Substitutions in a minibinder against a Pseudomonas Ig-like protein

The target is a bacterial Ig-like domain-containing protein from Pseudomonas.

Target sequence: MVTSQGDDNMATSTQELKAPKIDEPSEGARVENQVRFKGAGVPGATVQITKVEDQHLVLTTLVLADGTWAGTANENLEGLITVSAFQTLNQNTSPASPHRKFTVK

Starting binder sequence: DNNLEKQLKKLIEKVARKQIKKHPGKSFIWIVALVFQNILNIIKKTSPKFKSFSPNKIWELTKEAYKKIKSQ

Predicted complex (target, then binder):
Amino acid sequence: MVTSQGDDNMATSTQELKAPKIDEPSEGARVENQVRFKGAGVPGATVQITKVEDQHLVLTTLVLADGTWAGTANENLEGLITVSAFQTLNQNTSPASPHRKFTVK
Amino acid sequence: DNNLEKQLKKLIEKVARKQIKKHPGKSFIWIVALVFQNILNIIKKTSPKFKSFSPNKIWELTKEAYKKIKSQ
Repeated sequence: MVTSQGDDNMATSTQELKAPKIDEPSEGARVENQVRFKGAGVPGATVQITKVEDQHLVLTTLVLADGTWAGTANENLEGLITVSAFQTLNQNTSPASPHRKFTVK
Repeated sequence: DNNLEKQLKKLIEKVARKQIKKHPGKSFIWIVALVFQNILNIIKKTSPKFKSFSPNKIWELTKEAYKKIKSQ
């Protein structure tokens, strides 16, 4: 039995569900409604994108088998928007992604 | 109608209490995202009467349930 192995299989064996990635809108982009989001995550997970300031849900969508996800914001957005994304799989929730800022005209 | 929303709120509260107790120390958003996903699955598989509620509405009700439970 091996309780702690070198290289560090501890890091490997304890890896948790990673935050999803937001690929679009790109940082600092200027976009129009309806705002489209794209990114990457763990196949089969569900992604939630929320506004950072009030935790309002912007989009929820499924990560496809190829590890990509995409969707359109549930509602129109206006002005400078800061969002973060989470994914949930197998009764586990990931950390938040880095913030993504963009402007909606 | 308003009866259906009350039933949904009770379901969400039941699930939220379970997840908060099961996962002490997890953050607001961690629990809300998990409960939200549990509720969406329940609606899809066993309680389709709630399908008329938007994801945004369910998300807000889930945040409300969490806050209510934590204030007790």

All structures and effects described here are unverified predictions from a structural model, with none measured by experiment.

The first variant, K63A in helix 3 of the binder, gives a predicted loss in binding. K63 hydrogen bonds to the backbone of target loop residues D54 and Q55, and alanine has neither the reach nor a side-chain donor to do so. The nearby hydrogen bond from binder E60 to target H56 also disappears, suggesting that the lysine helps hold this stretch of helix against the loop.

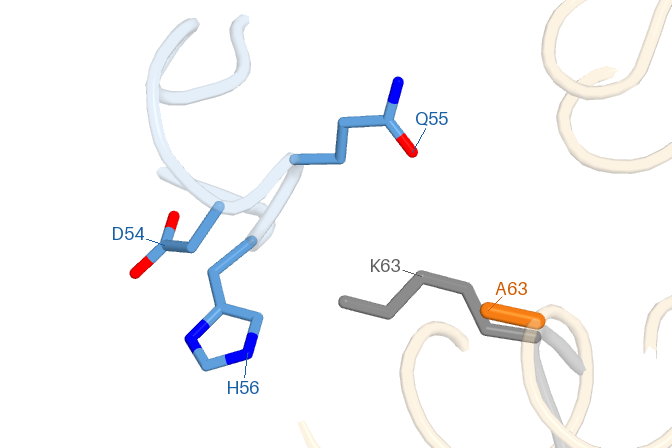
K63A beside target D54, Q55 and H56, with the old side chain in gray, the new one in orange and target residues in blue. Only one of the repeated predictions is pictured each time, with dashes for its possible hydrogen bonds; the description keeps to bonds found in a majority of the models.

K63Q, at the same position, is also predicted to impair binding. Glutamine keeps the hydrogen bond to the target Q55 backbone but misses D54, and binder E60 again loses target H56. A shorter, neutral donor appears to do only part of the lysine's job.

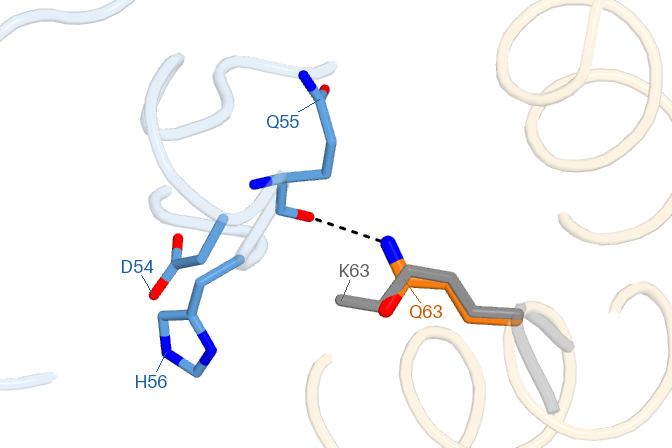
K63Q with target D54, Q55 and H56.

A33I, in helix 2, is predicted to improve binding. The alanine only grazes target Q48, T88 and T93, whereas isoleucine packs against Q48, F86 and T93. The branched hydrocarbon probably fills spare room beside the aromatic ring of F86. The gain comes even though binder W30 loses its backbone's hydrogen bond to target T93, binder Q37 its hydrogen bond to target T46, and binder W59 its packing on target Q48. The A33I design becomes the running best.

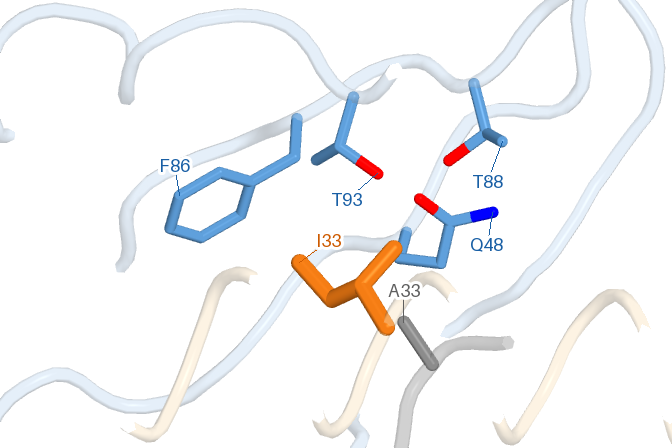
A33I among target Q48, F86, T88 and T93.

Changing two neighbors in helix 2, F36T/Q37N, brings a predicted loss. F36 lies against target L57 and T60, and the much smaller threonine makes no lasting contact. N37 gives up the glutamine's packing on target T46, stays against T88, and forms hydrogen bonds to Q48 and T88. Removing the aromatic cover from L57 is a plausible cause, although this variant cannot separate the two substitutions.

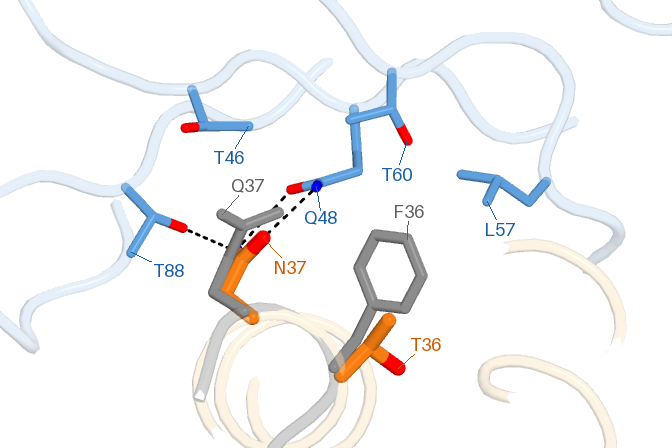
F36T/Q37N with target T46, Q48, L57, T60 and T88.

With K22M, in helix 1, predicted binding is essentially unchanged. Neither lysine nor methionine makes steady contact with the target, which fits the lack of effect. The running best keeps K22.

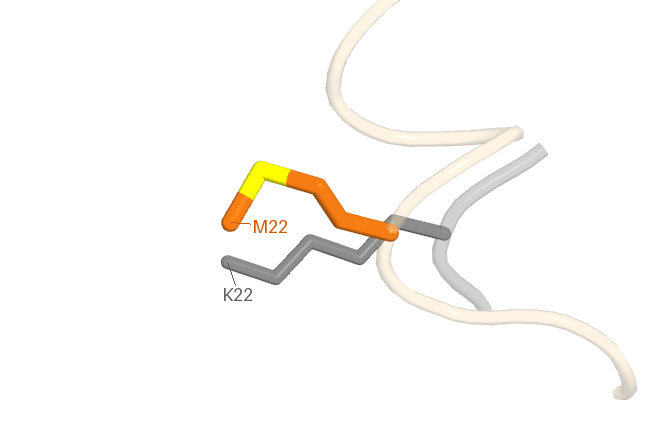
K22M, with no target residue near enough to draw.

N38H/N56Y, spanning helices 2 and 3, is predicted to impair binding, and the binder adopts a different pose. N38 hydrogen bonds to target Q91, while H38 has no steady partner. N56 packs on target N74 and hydrogen bonds to it and to the L57 backbone. Y56 lies elsewhere, against target F86 and P95 and hydrogen bonded to the S94 backbone. The rings may fit poorly where the small amides sat, but with the whole binder displaced, the loss cannot be assigned to either one.

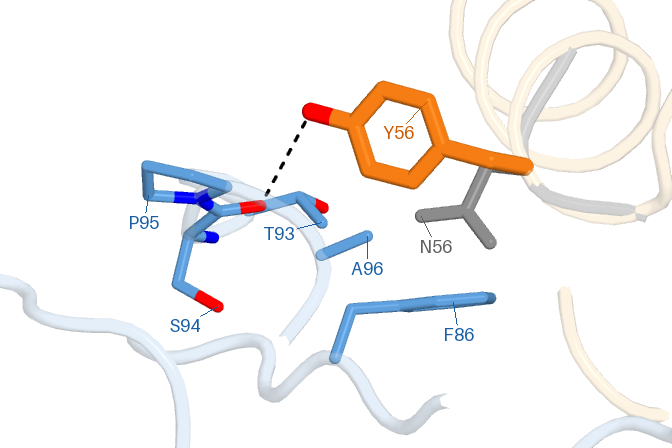
N56Y with target F86, T93, S94, P95 and A96, the old binder overlaid on the new pose.

N38S on its own gives a predicted loss. Serine can form hydrogen bonds, but it is shorter than asparagine and makes no steady contact with target Q91. In this design, position 38 seems to need the amide's reach as well as its polarity.

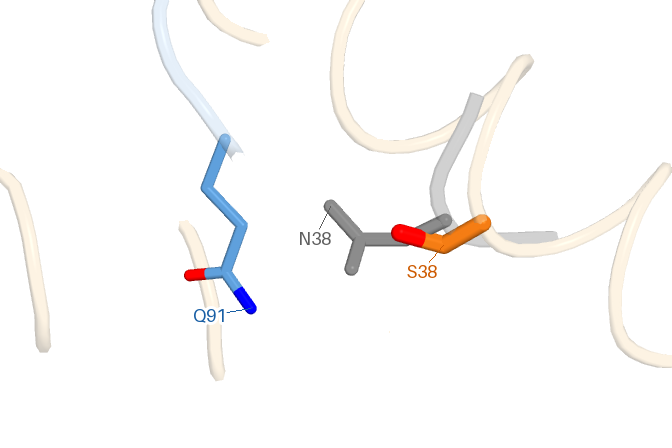
N38S beside target Q91.

The next variant, Q37L/N56R, is predicted to impair binding. Leucine packs on target T46 and T88 as the glutamine does. Arginine forms a salt bridge with target E75, but gives up the asparagine's contacts with N74 and the L57 backbone, and binder N38 loses its hydrogen bond to target Q91. An exposed charge pair may be a poor exchange for close polar contacts, though the leucine could share responsibility.

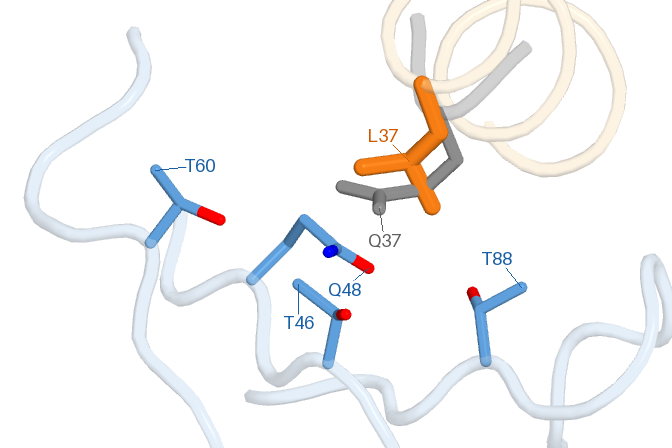
Q37L with target T46, Q48, T60 and T88.

K63Q, now made in the A33I background, again produces a predicted loss. Here lysine and glutamine both hydrogen bond to the target Q55 backbone, so the contacts do not explain the difference. The lysine's positive charge may matter near the acidic target D54.

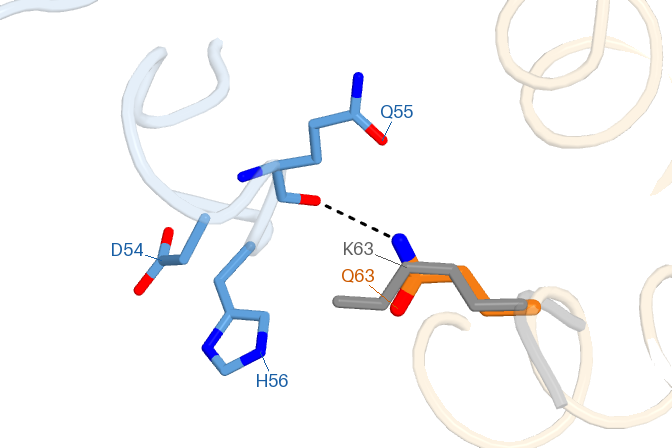
K63Q in the A33I background, with target D54, Q55 and H56.

P24H/I33Y causes a large predicted loss, and the binder can no longer be placed on the target with confidence. P24 sits in a binder loop with no steady target contact, while I33 packs on target Q48, F86 and T93. Tyrosine may be too bulky for that space, and replacing proline may loosen the loop before helix 2. Without a reliable pose, both ideas remain tentative.

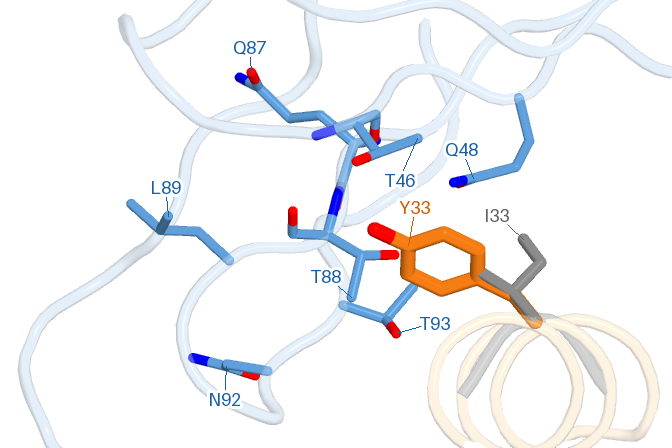
I33Y overlaid on the earlier design's pose, with target T46, Q48, Q87, T88, L89, N92 and T93.

L34F, in helix 2, is predicted to impair binding severely. Phenylalanine packs on target Q91 just as leucine does, but binder N38 loses its hydrogen bond to that residue. The larger ring may crowd Q91 out of position, although the contact change is modest for so large an effect.

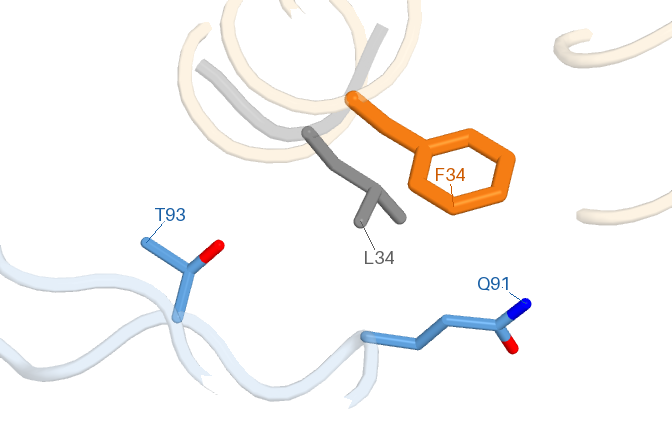
L34F beside target Q91 and T93.

For W30Q, near the start of helix 2, the result is a predicted gain. Tryptophan packs on target T93 and hydrogen bonds to its backbone, and glutamine keeps only the packing. Elsewhere, binder Q37 trades packing on target T46 for a hydrogen bond to it, binder N56 gains a hydrogen bond to target E75, and binder W59 returns to target Q48. Binder I33 loses target T93, and binder N38 loses target Q91. A slimmer side chain at this polar loop may let both helices settle more favorably. W30Q joins A33I in the running best.

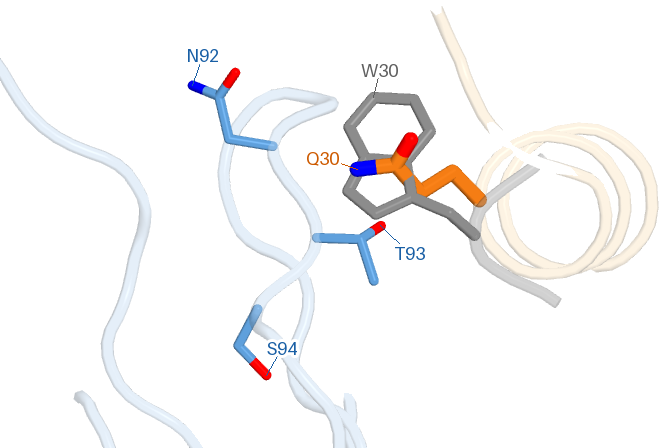
W30Q with target N92, T93 and S94.

A large predicted loss follows from I33Q/N56D. Q33 still touches target F86 and adds T88, but puts a polar amide where a hydrocarbon sat. N56 hydrogen bonds to target H56, N74, E75 and the L57 backbone, whereas D56 merely packs on N74. Aspartate lacks the amide's donor group and brings negative charge near E75, which probably disfavors it. Binder L34 gains packing on target T93, and binder Q37 loses its hydrogen bond to target T46. Either substitution could contribute to the loss.

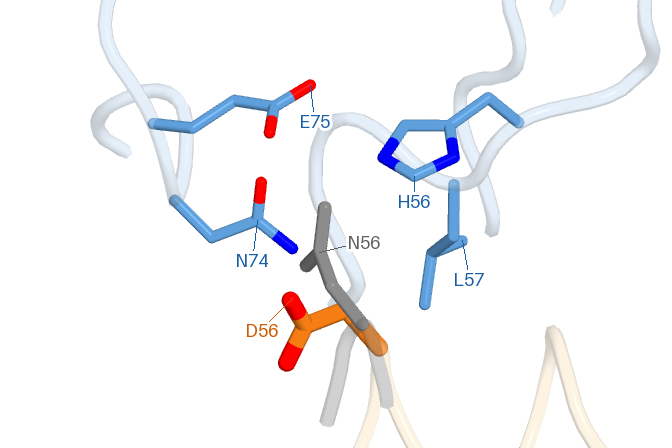
N56D with target H56, L57, N74 and E75.

K45L, late in helix 2, makes no appreciable difference to predicted binding. Neither side chain holds a contact with the target, so the added hydrophobicity has no apparent partner there. The substitution is not carried forward.

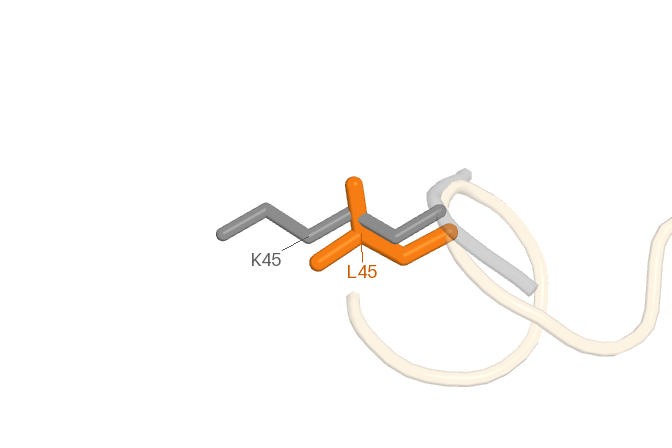
K45L, with no target residue close enough to show.

K63H is predicted to impair binding sharply. Histidine keeps the lysine's packing on target Q55 but loses the hydrogen bonds to the D54 and Q55 backbone. Binder I33 and Q37 gain packing on target T93 and T46, respectively, while binder N56 loses its hydrogen bond to target E75 and binder W59 leaves target Q48. Like alanine and glutamine, histidine is shorter than lysine and largely uncharged, which supports a need for reach, charge or both.

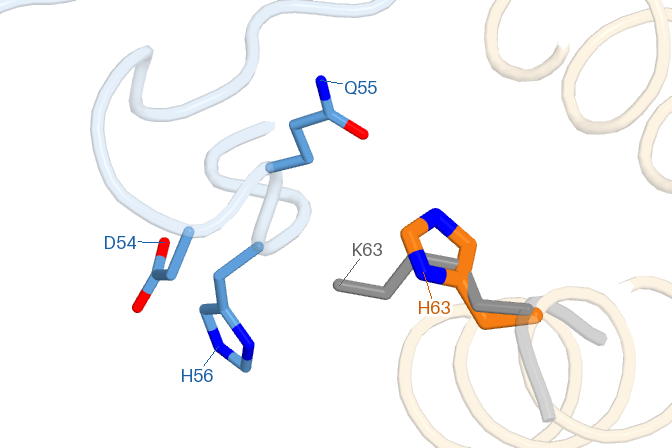
K63H with target D54, Q55 and H56.

Q37N/T46E, both in the binder's helix 2, yields a predicted gain. Shortening the amide at position 37 moves its hydrogen bond from target T46 to target Q48. The binder's own position 46 makes no steady target contact as threonine or glutamate. Binder I33 regains target T93, while binder N56 loses packing on target N74 and its hydrogen bond to E75, and binder K63 loses packing on target Q55. The bond to Q48 is the more visible explanation, but E46 could act through charge or helix stability, so neither substitution can be credited alone. Both enter the running best.

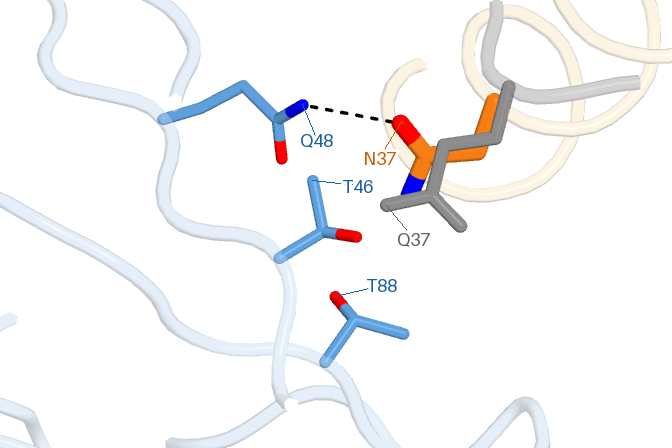
Q37N with target T46, Q48 and T88.

I33Y/W59H results in a large predicted loss. W59, in helix 3, packs on target Q48, T50 and L57 and hydrogen bonds to the Q55 backbone, and histidine retains only L57. Y33 keeps target F86, leaves T93 and extends into the tryptophan's former territory, packing on Q48 and L57 and hydrogen bonding to T50. New hydrogen bonds join binder Q19, the Q30 backbone and N37 to target Q91, T93 and T46, respectively, but binder K63 loses the target D54 backbone. These additions apparently cannot replace the fit of isoleucine and tryptophan, whose separate contributions are unresolved.

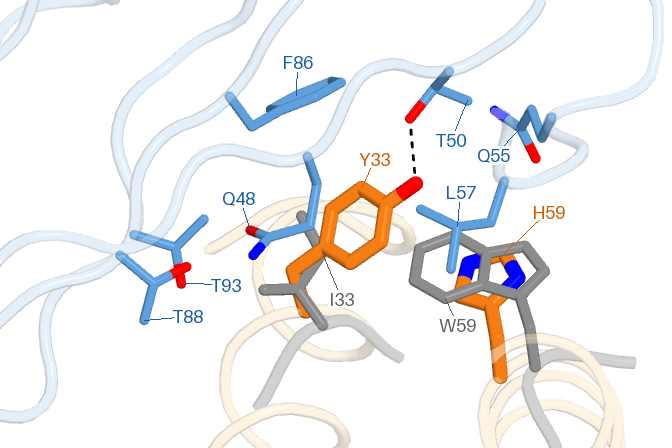
I33Y/W59H with target Q48, T50, Q55, L57, F86, T88 and T93.

The best design overall carries W30Q/A33I/Q37N/T46E. It shows a large predicted gain over the start, and its interface is modelled with confidence.

Final binder sequence: DNNLEKQLKKLIEKVARKQIKKHPGKSFIQIVILVFNNILNIIKKESPKFKSFSPNKIWELTKEAYKKIKSQ

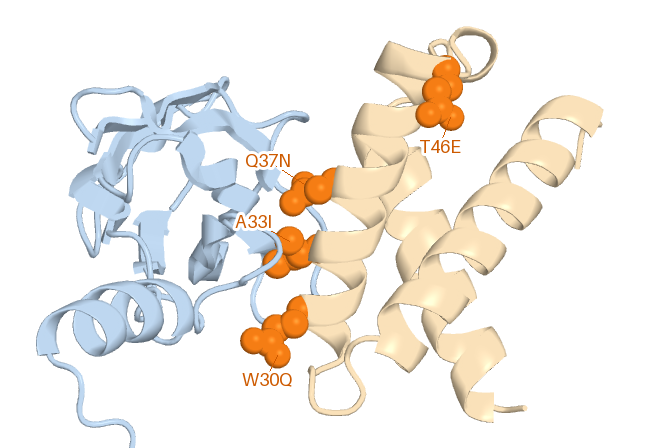
The final complex, with the target in pale blue, the binder in pale orange and side chains that differ from the start as orange spheres.

On helix 2, the predictions favor a medium-sized hydrophobic residue, I33, which joins I29 against target F86. F36 covers target L57 and T60, and leucine is preferred to phenylalanine at position 34 beside target Q91. Amides suit the polar surroundings: Q30 lies against target T93 and, in the final design, hydrogen bonds to its backbone, while N37 bonds to target Q48, though it is favored only as tested alongside E46. N38 is preferred to serine, although its bond to target Q91 is absent from the final interface.

On helix 3, the predictions favor keeping the starting residues. The small, neutral N56 bonds to target H56, N74 and the L57 backbone, the broad ring of W59 spans target Q48, T50 and L57, and E60 bonds to target H56. The long, positive K63 reaches the backbone of target D54 and Q55, and every replacement tried there gives a predicted loss.

The changes to avoid are shortening position 63 or 38 and enlarging position 34. On the weaker evidence of paired substitutions, the predictions also disfavor shrinking F36 or W59, placing tyrosine or glutamine at 33, and putting a bulky or charged residue at 56. Hydrophobic substitutions away from the interface, at 22 and 45, offer no predicted benefit.